A tryptophan set in a surface helix is the most distinctive residue of the site examined here on bacterial ribonuclease H, an enzyme that cuts the RNA strand of RNA-DNA hybrids. A second tryptophan lies one helical turn further on, and a cluster of acidic residues sits nearby.

Target, ribonuclease H: MEVELYCDGACLGNPGPGGWAYLLRVRTDAGPKEKEAAGAEKATTNNRMELMGAIMGLRALTRPCTVDLYCDSQYVVKGIQSWIKGWKAKGWRKADGKPVLNEELWRELDAQVARHKVTAHWVRGHAGHPENERVDRLASDAAKGVA

Starting binder, a 94-residue minibinder: DKLQRLKRLFVRYIRKFVKRLLEENEKEDKKGKVKDDGEAVYRFKKRAFRLISWLEGLEDNDVTLSDIEIVLEEFPELIELLKEVIREYKRNRV

Predicted complex (target, then binder):
């Protein structure tokens, strides 16, 4: 099953109140079907919320899918495309021996990516991508709700 | 070794740059120059937070020339900062 996943995170401070959101879209013979969700945390960081958006979007899929993931976070996109392989090979350790930052979320994202066939695409923020603007607003509203 | 030193200098300069931008935005907000435009303040903070996010990824990984190109494409205002980092690196060579 081919799925589009749009995800984003937002924070009102870093650290501070934050929110995550996703939009899933599946094309069917009867037209597109969509599912969206959002969540919030009172004290978090921007990177953690961007990761949560991707994690929660993939977790919502109940079976293995072919997923095109769209995100305006180079942190998330580069992680999926490249950095996770290197981190796994090095035992999730940086060159100085310390754990990779946000390791627990990266491990969860890796597990979710492994359940599916995921291709990550970077999109420039506020450049006319209505789905990404929608998830940005959902994430921002969620963050404001716990501020 | 040489590339890693340059990376560390660049990261340190970017962190200072972001800290200064966030402090200046807070001062202008208190003066009322940015009040009531929650969208503009939000967009500014989100752009700064994305740069911090990018820096955290770079600190955890080996920096490539492609990574530097992508950062400069997204944040062209960093070009002058990179030039300053390069000048400082040259002054400190043996």
């Amino acid at each position: 099953m081919e799925v589009e996943l749009y995800c984003d995170g937002a924070c009102l401070g870093n650290p501070g109140p934050g929110g995550w959101a996703y939009l899933l879209r599946v094309r069917t013979d009867a037209g597109p079907k969509e599912k969206e969700a959002a969540g919030a945390e009172k004290a978090t960081t921007n990177n953690r919320m961007e990761l949560m958006g991707a994690i929660m979007g993939l977790r919502a899929l109940t079976r293995p899918c072919t997923v095109d993931l769209y995100c305006d976070s180079q942190y998330v996109v580069k992680g999926i495309q490249s950095w996770i392989k290197g981190w796994k090979a090095k035992g999730w350790r940086k060159a100085d021996g310390k754990p990779v930052l946000n390791e627990e979320l990266w491990r969860e994202l890796d597990a979710q990516v492994a359940r599916h066939k995921v291709t990550a695409h970077w999109v420039r923020g506020h450049a006319g991508h209505p789905e990404n603007e929608r998830v940005d607003r959902l994430a921002s509203d969620a963050a404001k709700g716990v501020a | 070794d040489k590339l890693q030193r340059l990376k560390r200098l660049f990261v340190r300069y970017i962190r200072k740059f972001v800290k200064r931008l966030l402090e200046e935005n807070e001062k202008e907000d208190k003066k009322g120059k940015v009040k009531d435009d929650g969208e503009a303040v939000y967009r500014f903070k989100k752009r700064a937070f994305r740069l911090i996010s990018w820096l955290e990824g770079l600190e955890d990984n080996d920096v490539t020339l492609s990574d530097i190109e992508i950062v400069l494409e997204e944040f062209p205002e960093l070009i002058e900062l990179l030039k300053e980092v390069i000048r400082e690196y040259k002054r400190n060579r043996v």

The tryptophans are Trp83 and Trp87 of the target; the acidic cluster includes its Asp8, Glu50, Asp72 and Asp136. The binder met this surface mainly with its second helix. There, binder Lys46 and Arg50 paired with target acids, Phe49 lay against the loop around target Gly13, and Trp54 reached target Trp83. All structures and binding outcomes reported here were computed from models, and none has been tested by experiment. Each variant was compared with the parent sequence, meaning the best design up to that point.

The first variant, S53F/L58I, changed two positions in the binder's second helix. The predicted advantage in binding lay with the parent sequence, which was retained. Ser53 had hydrogen-bonded to target Asn46 and Asn47, while Leu58 made only slight contact with target Trp83. Neither new side chain was placed reliably in the model. A bulky phenylalanine may have suited the small, polar setting of Ser53 poorly, but the pair did not separate the two effects.

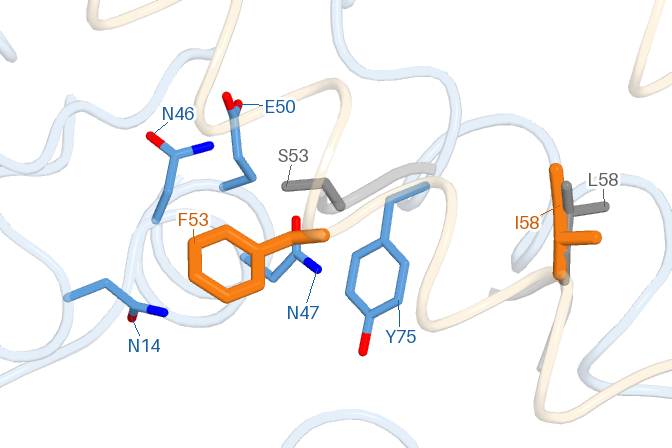
Close-up of S53F and L58I, with the old side chains in gray, the new ones in orange and target residues, including Asn46, Asn47 and Tyr75, in blue. Dashes in these pictures mark polar contacts in a single prediction; the discussion ignores those that don't recur across predictions.

The S53L variant tested position 53 alone. Its predicted binding to the target was reduced, and the parent sequence was kept. The serine's hydrogen bonds to target Asn46 and Asn47 were again replaced by a side chain without a dependable modeled position. Leucine is larger than serine and cannot hydrogen-bond through its side chain, so size, polarity or both may have counted against it.

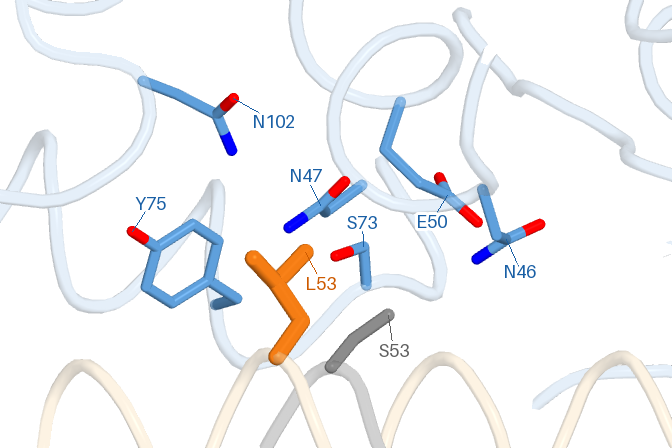
Close-up of S53L beside target residues Asn46, Asn47, Glu50 and Tyr75.

The R43K/F49W variant altered two more positions in the second helix. Relative to the parent sequence, it seemed in the models to disfavor complex formation, and it was not carried forward. Arg43 had contacted target His126, and Phe49 had lain against target Cys11, Leu12, Gly13, Asn14 and Asn46. Neither replacement was placed with confidence. Tryptophan may have been too large for the space occupied by Phe49, although the lysine substitution could also have contributed.

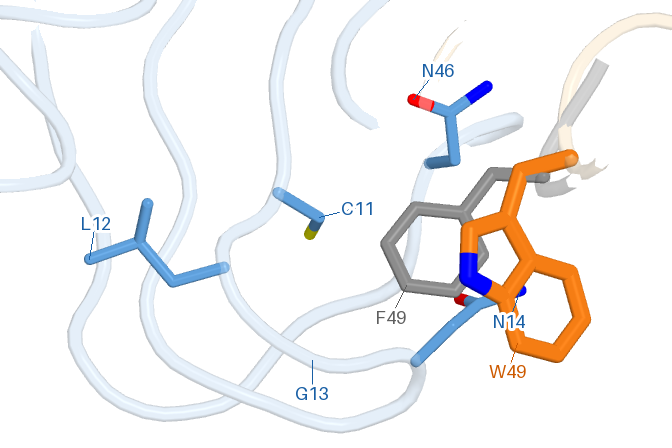
Close-up of F49W beside target residues Cys11, Leu12, Gly13, Asn14 and Asn46.

The N61F variant changed a loop residue just after the second helix. It was predicted to bind the target far more tightly than the parent sequence and became the new parent. Asn61 had touched target Trp83 and Trp87 and hydrogen-bonded to Trp87; Phe61 rested on Trp83 alone. Elsewhere, binder Arg50 gained a salt bridge to target Asp8, while binder Asp67 lost its salt bridge to target Lys78. Contact between two aromatic side chains may have helped, but the altered contacts elsewhere left the cause open.

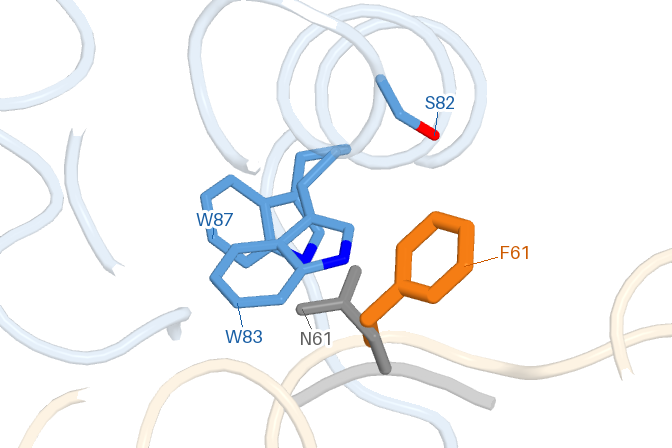
Close-up of N61F beside target residues Ser82, Trp83 and Trp87.

The R50N/V94Q variant paired a second-helix substitution with one at the binder's C-terminus. With these changes in place, the parent sequence was predicted to remain the better binder, and it was retained. Arg50 had formed salt bridges with target Asp8, Glu50 and Asp72. Asn50 instead hydrogen-bonded to target Asn46 and to the backbone of Asp72. Loss of a positive charge facing three acids was a plausible cost in this setting. Residue 94 had no steady target contact in either form, but its effect was not isolated.

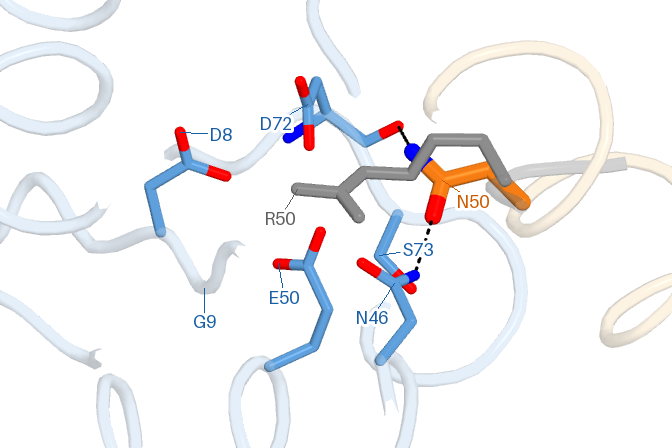
Close-up of R50N beside target residues Asp8, Gly9, Asn46, Glu50 and Asp72.

The F49D variant changed the central phenylalanine of the second helix. The predicted advantage in binding lay heavily with the parent sequence, which stayed in place. Phe49 had covered target Cys11, Gly13, Asn14 and Asn46, and its backbone had hydrogen-bonded to Asn46. The aspartate had no reliable modeled placement. Replacing a broad nonpolar surface with a small, negatively charged group probably removed useful packing.

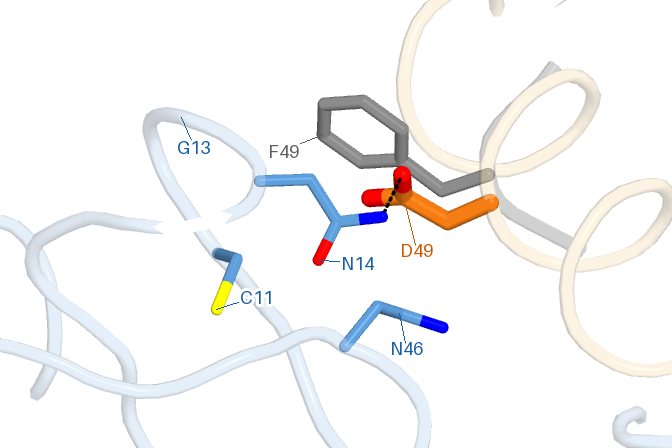
Close-up of F49D beside target residues Cys11, Gly13, Asn14 and Asn46.

The V41K variant changed a second-helix residue that had no steady contact with the target. Its predicted binding was greatly reduced, so the parent sequence was kept. The lysine was not placed confidently either. The contacts did not explain so large a loss.

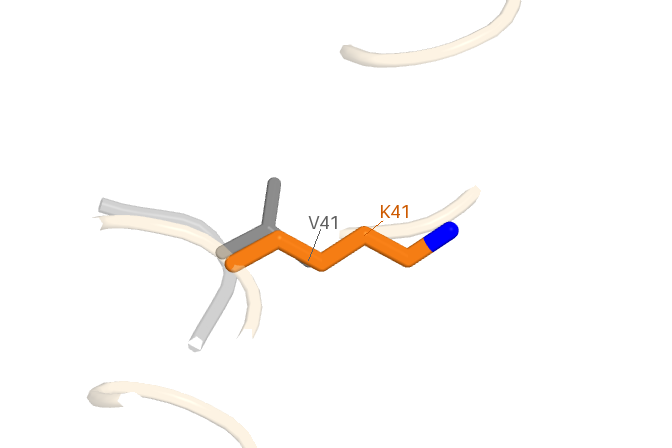
Close-up of V41K, with no target residue near enough to be drawn.

The F49D/R50N variant joined two neighboring substitutions. Relative to the parent sequence, it seemed in the models to disfavor complex formation strongly, and it was set aside. Asp49 made only marginal contact with target Asn14 and Asn46, and Asn50 kept a hydrogen bond to Asn46 but lost the arginine's salt bridges. The binder also shifted on the target. Lost nonpolar packing at position 49 was again a likely contributor, though the pair could not apportion the effect.

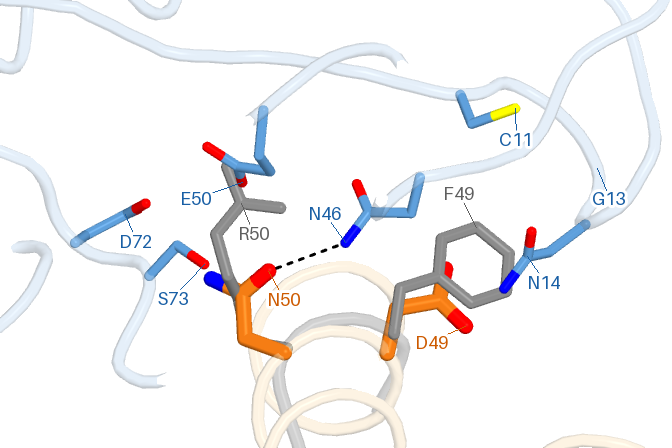
Close-up of F49D and R50N beside target residues Cys11, Gly13, Asn14, Asn46, Glu50 and Asp72.

The R50N/S53G variant placed two smaller side chains on the second helix. It was predicted to bind the target more tightly than the parent sequence and was carried forward. Asn50 hydrogen-bonded to target Asn46 and Asp72, including the backbone of Asp72. Gly53 gave up the serine's side-chain hydrogen bonds, but its backbone bonded to target Asn47. Binder Lys46 also gained a salt bridge to target Glu50, which may have offset part of the charge lost with Arg50. Neither substitution was tested alone, so the gain belonged to the pair.

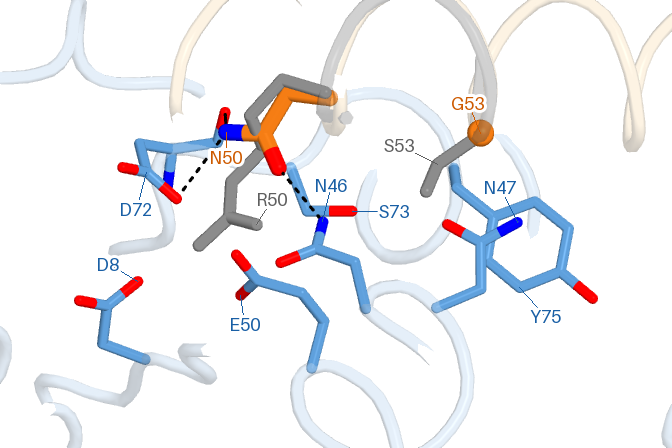
Close-up of R50N and S53G beside target residues Asp8, Asn46, Asn47, Glu50, Asp72 and Tyr75.

The F61N variant restored the original loop residue in the new background. With it in place, the parent sequence was predicted to be matched as a binder, and Phe61 was retained. Asn61 regained contact with both target Trp83 and Trp87 and a hydrogen bond to Trp87, whereas Phe61 had lain against Trp83. The polar and aromatic contacts may have been roughly interchangeable here, so the earlier benefit of phenylalanine appeared to depend on the surrounding sequence.

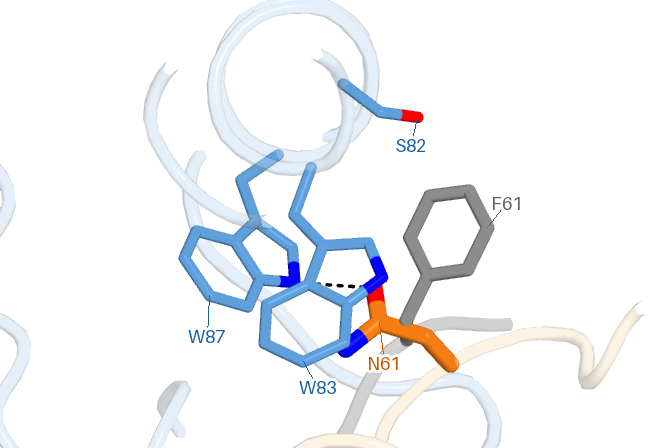
Close-up of F61N beside target residues Ser82, Trp83 and Trp87.

The Y42R/W54F variant changed residues near opposite ends of the second helix's contact surface. The predicted advantage in binding lay with the variant, which became the parent sequence. Tyr42 had hydrogen-bonded to target Asp136; Arg42 formed a salt bridge with it. Phe54 kept the tryptophan's contacts with target Gln74 and Trp83 and added Lys78. The new opposite-charge pairing at Asp136 was a reasonable source of benefit, but the two substitutions were not separated.

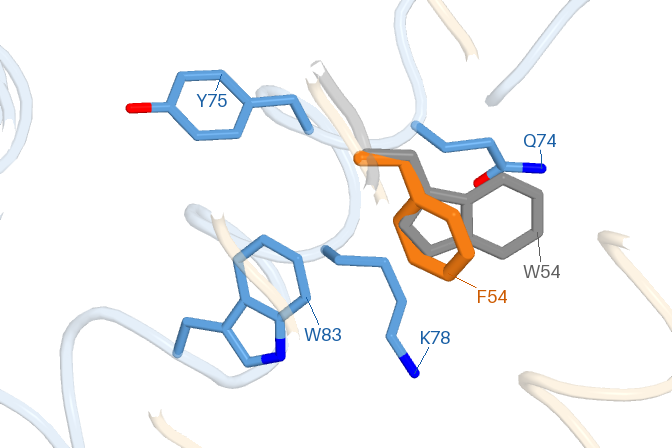
Close-up of W54F beside target residues Gln74, Tyr75, Lys78 and Trp83.

The R43W/G57W variant introduced two tryptophans into the second helix. Its predicted binding was greatly reduced, and the parent sequence was retained. Trp43 touched target Gly125, His126 and Asp136, where Arg43 had met only His126. Trp57 lay against target Tyr75, Trp83, Trp87 and Trp106, where Gly57 had made slight contact. These added contacts did not account for the loss. Crowding was possible, since binder Glu56 and Leu58 lost contacts nearby.

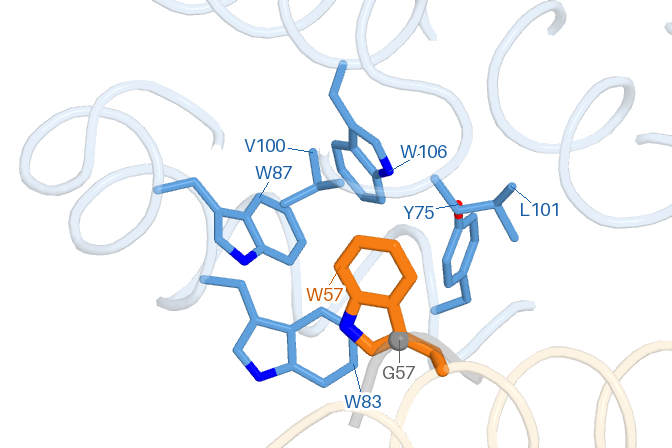
Close-up of G57W beside target residues Tyr75, Trp83, Trp87, Val100, Leu101 and Trp106.

The F49D/V85F variant combined the central helix position with a third-helix residue that did not steadily contact the target. Relative to the parent sequence, it seemed in the models to disfavor complex formation, and it was not adopted. Asp49 hydrogen-bonded to target Asn14 and stayed near Asn46, but contact with Cys11 and Gly13 disappeared. One polar bond probably did not replace the phenylalanine's packing, although V85F was not tested separately.

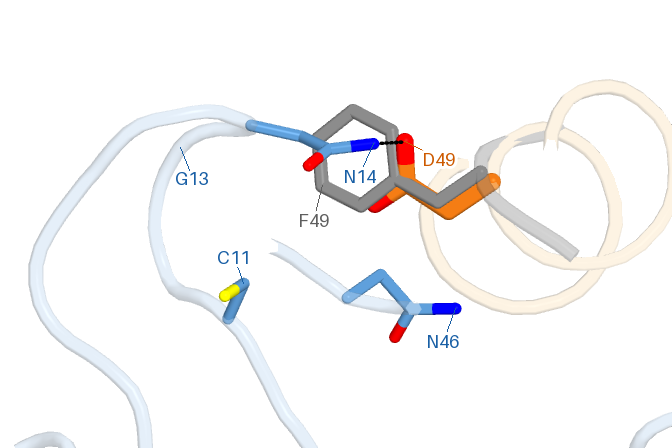
Close-up of F49D, from the variant that also carried V85F, beside target residues Cys11, Gly13, Asn14 and Asn46.

The R20E/E80K variant reversed charges on the first and third helices. It was expected to bind the target about as well as the parent sequence, which was retained. Neither position had steady target contact before or after substitution, which fits the small effect. Contacts made by binder Arg47 and Glu56 shifted nonetheless.

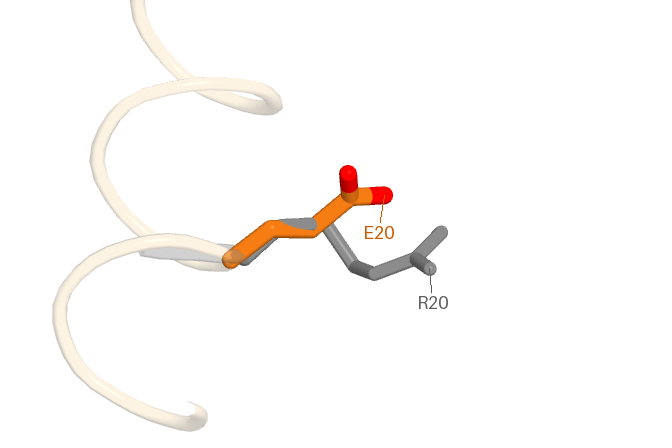
Close-up of R20E, with no target residue near enough to be drawn.

The V41K/F49D variant brought together two second-helix substitutions. With both in place, the parent sequence was predicted to remain the better binder, and it was kept. Lys41 had no steady target contact. Asp49 hydrogen-bonded to target Asn14 but again lost Phe49's contact with Cys11 and Gly13, a likely cost of exchanging an aromatic group for a charged one. The pair did not reveal how much V41K contributed.

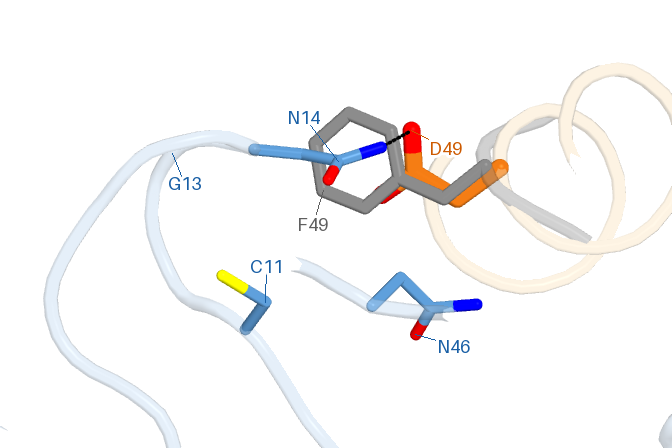
Close-up of F49D, from the variant that also carried V41K, beside target residues Cys11, Gly13, Asn14 and Asn46.

The best design overall was therefore the Y42R/W54F variant, which also carried N61F, R50N and S53G. It was predicted to bind far better than the starting design, with a confidently modeled interface.

Final binder: DKLQRLKRLFVRYIRKFVKRLLEENEKEDKKGKVKDDGEAVRRFKKRAFNLIGFLEGLEDFDVTLSDIEIVLEEFPELIELLKEVIREYKRNRV

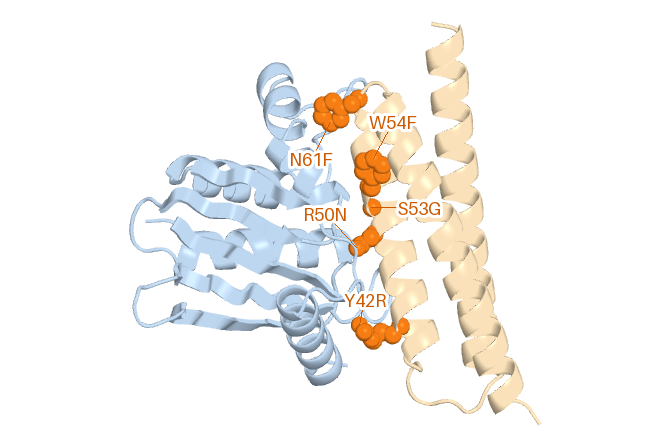
The whole final complex, with the target in pale blue, the binder in pale orange and the side chains that differ from the start shown as orange spheres.

Taken together, the predictions favored a binder whose second helix matched three features of this target. Beside the acidic cluster, positively charged side chains were favored: Lys46 paired with target Asp8, Glu50 and Asp72, and Arg42 with Asp136. Position 50 was less settled, because asparagine appeared in both a weaker and a stronger pair. Against the loop at Cys11, Gly13 and Asn14, position 49 called for phenylalanine; every variant with aspartate there was predicted to be worse, and tryptophan fared poorly in its one paired test.

Near target Asn46 and Asn47, position 53 favored a small residue. Leucine alone and phenylalanine in a pair were disfavored, whereas glycine succeeded together with R50N. Around target Trp83, an aromatic residue at position 54 was suitable, and phenylalanine at position 61 helped in the first background but only matched asparagine later. The predictions also advised against a lysine at position 41, despite its lack of target contact, and urged caution about adding tryptophans at positions 43 and 57, where more contact did not mean better predicted binding.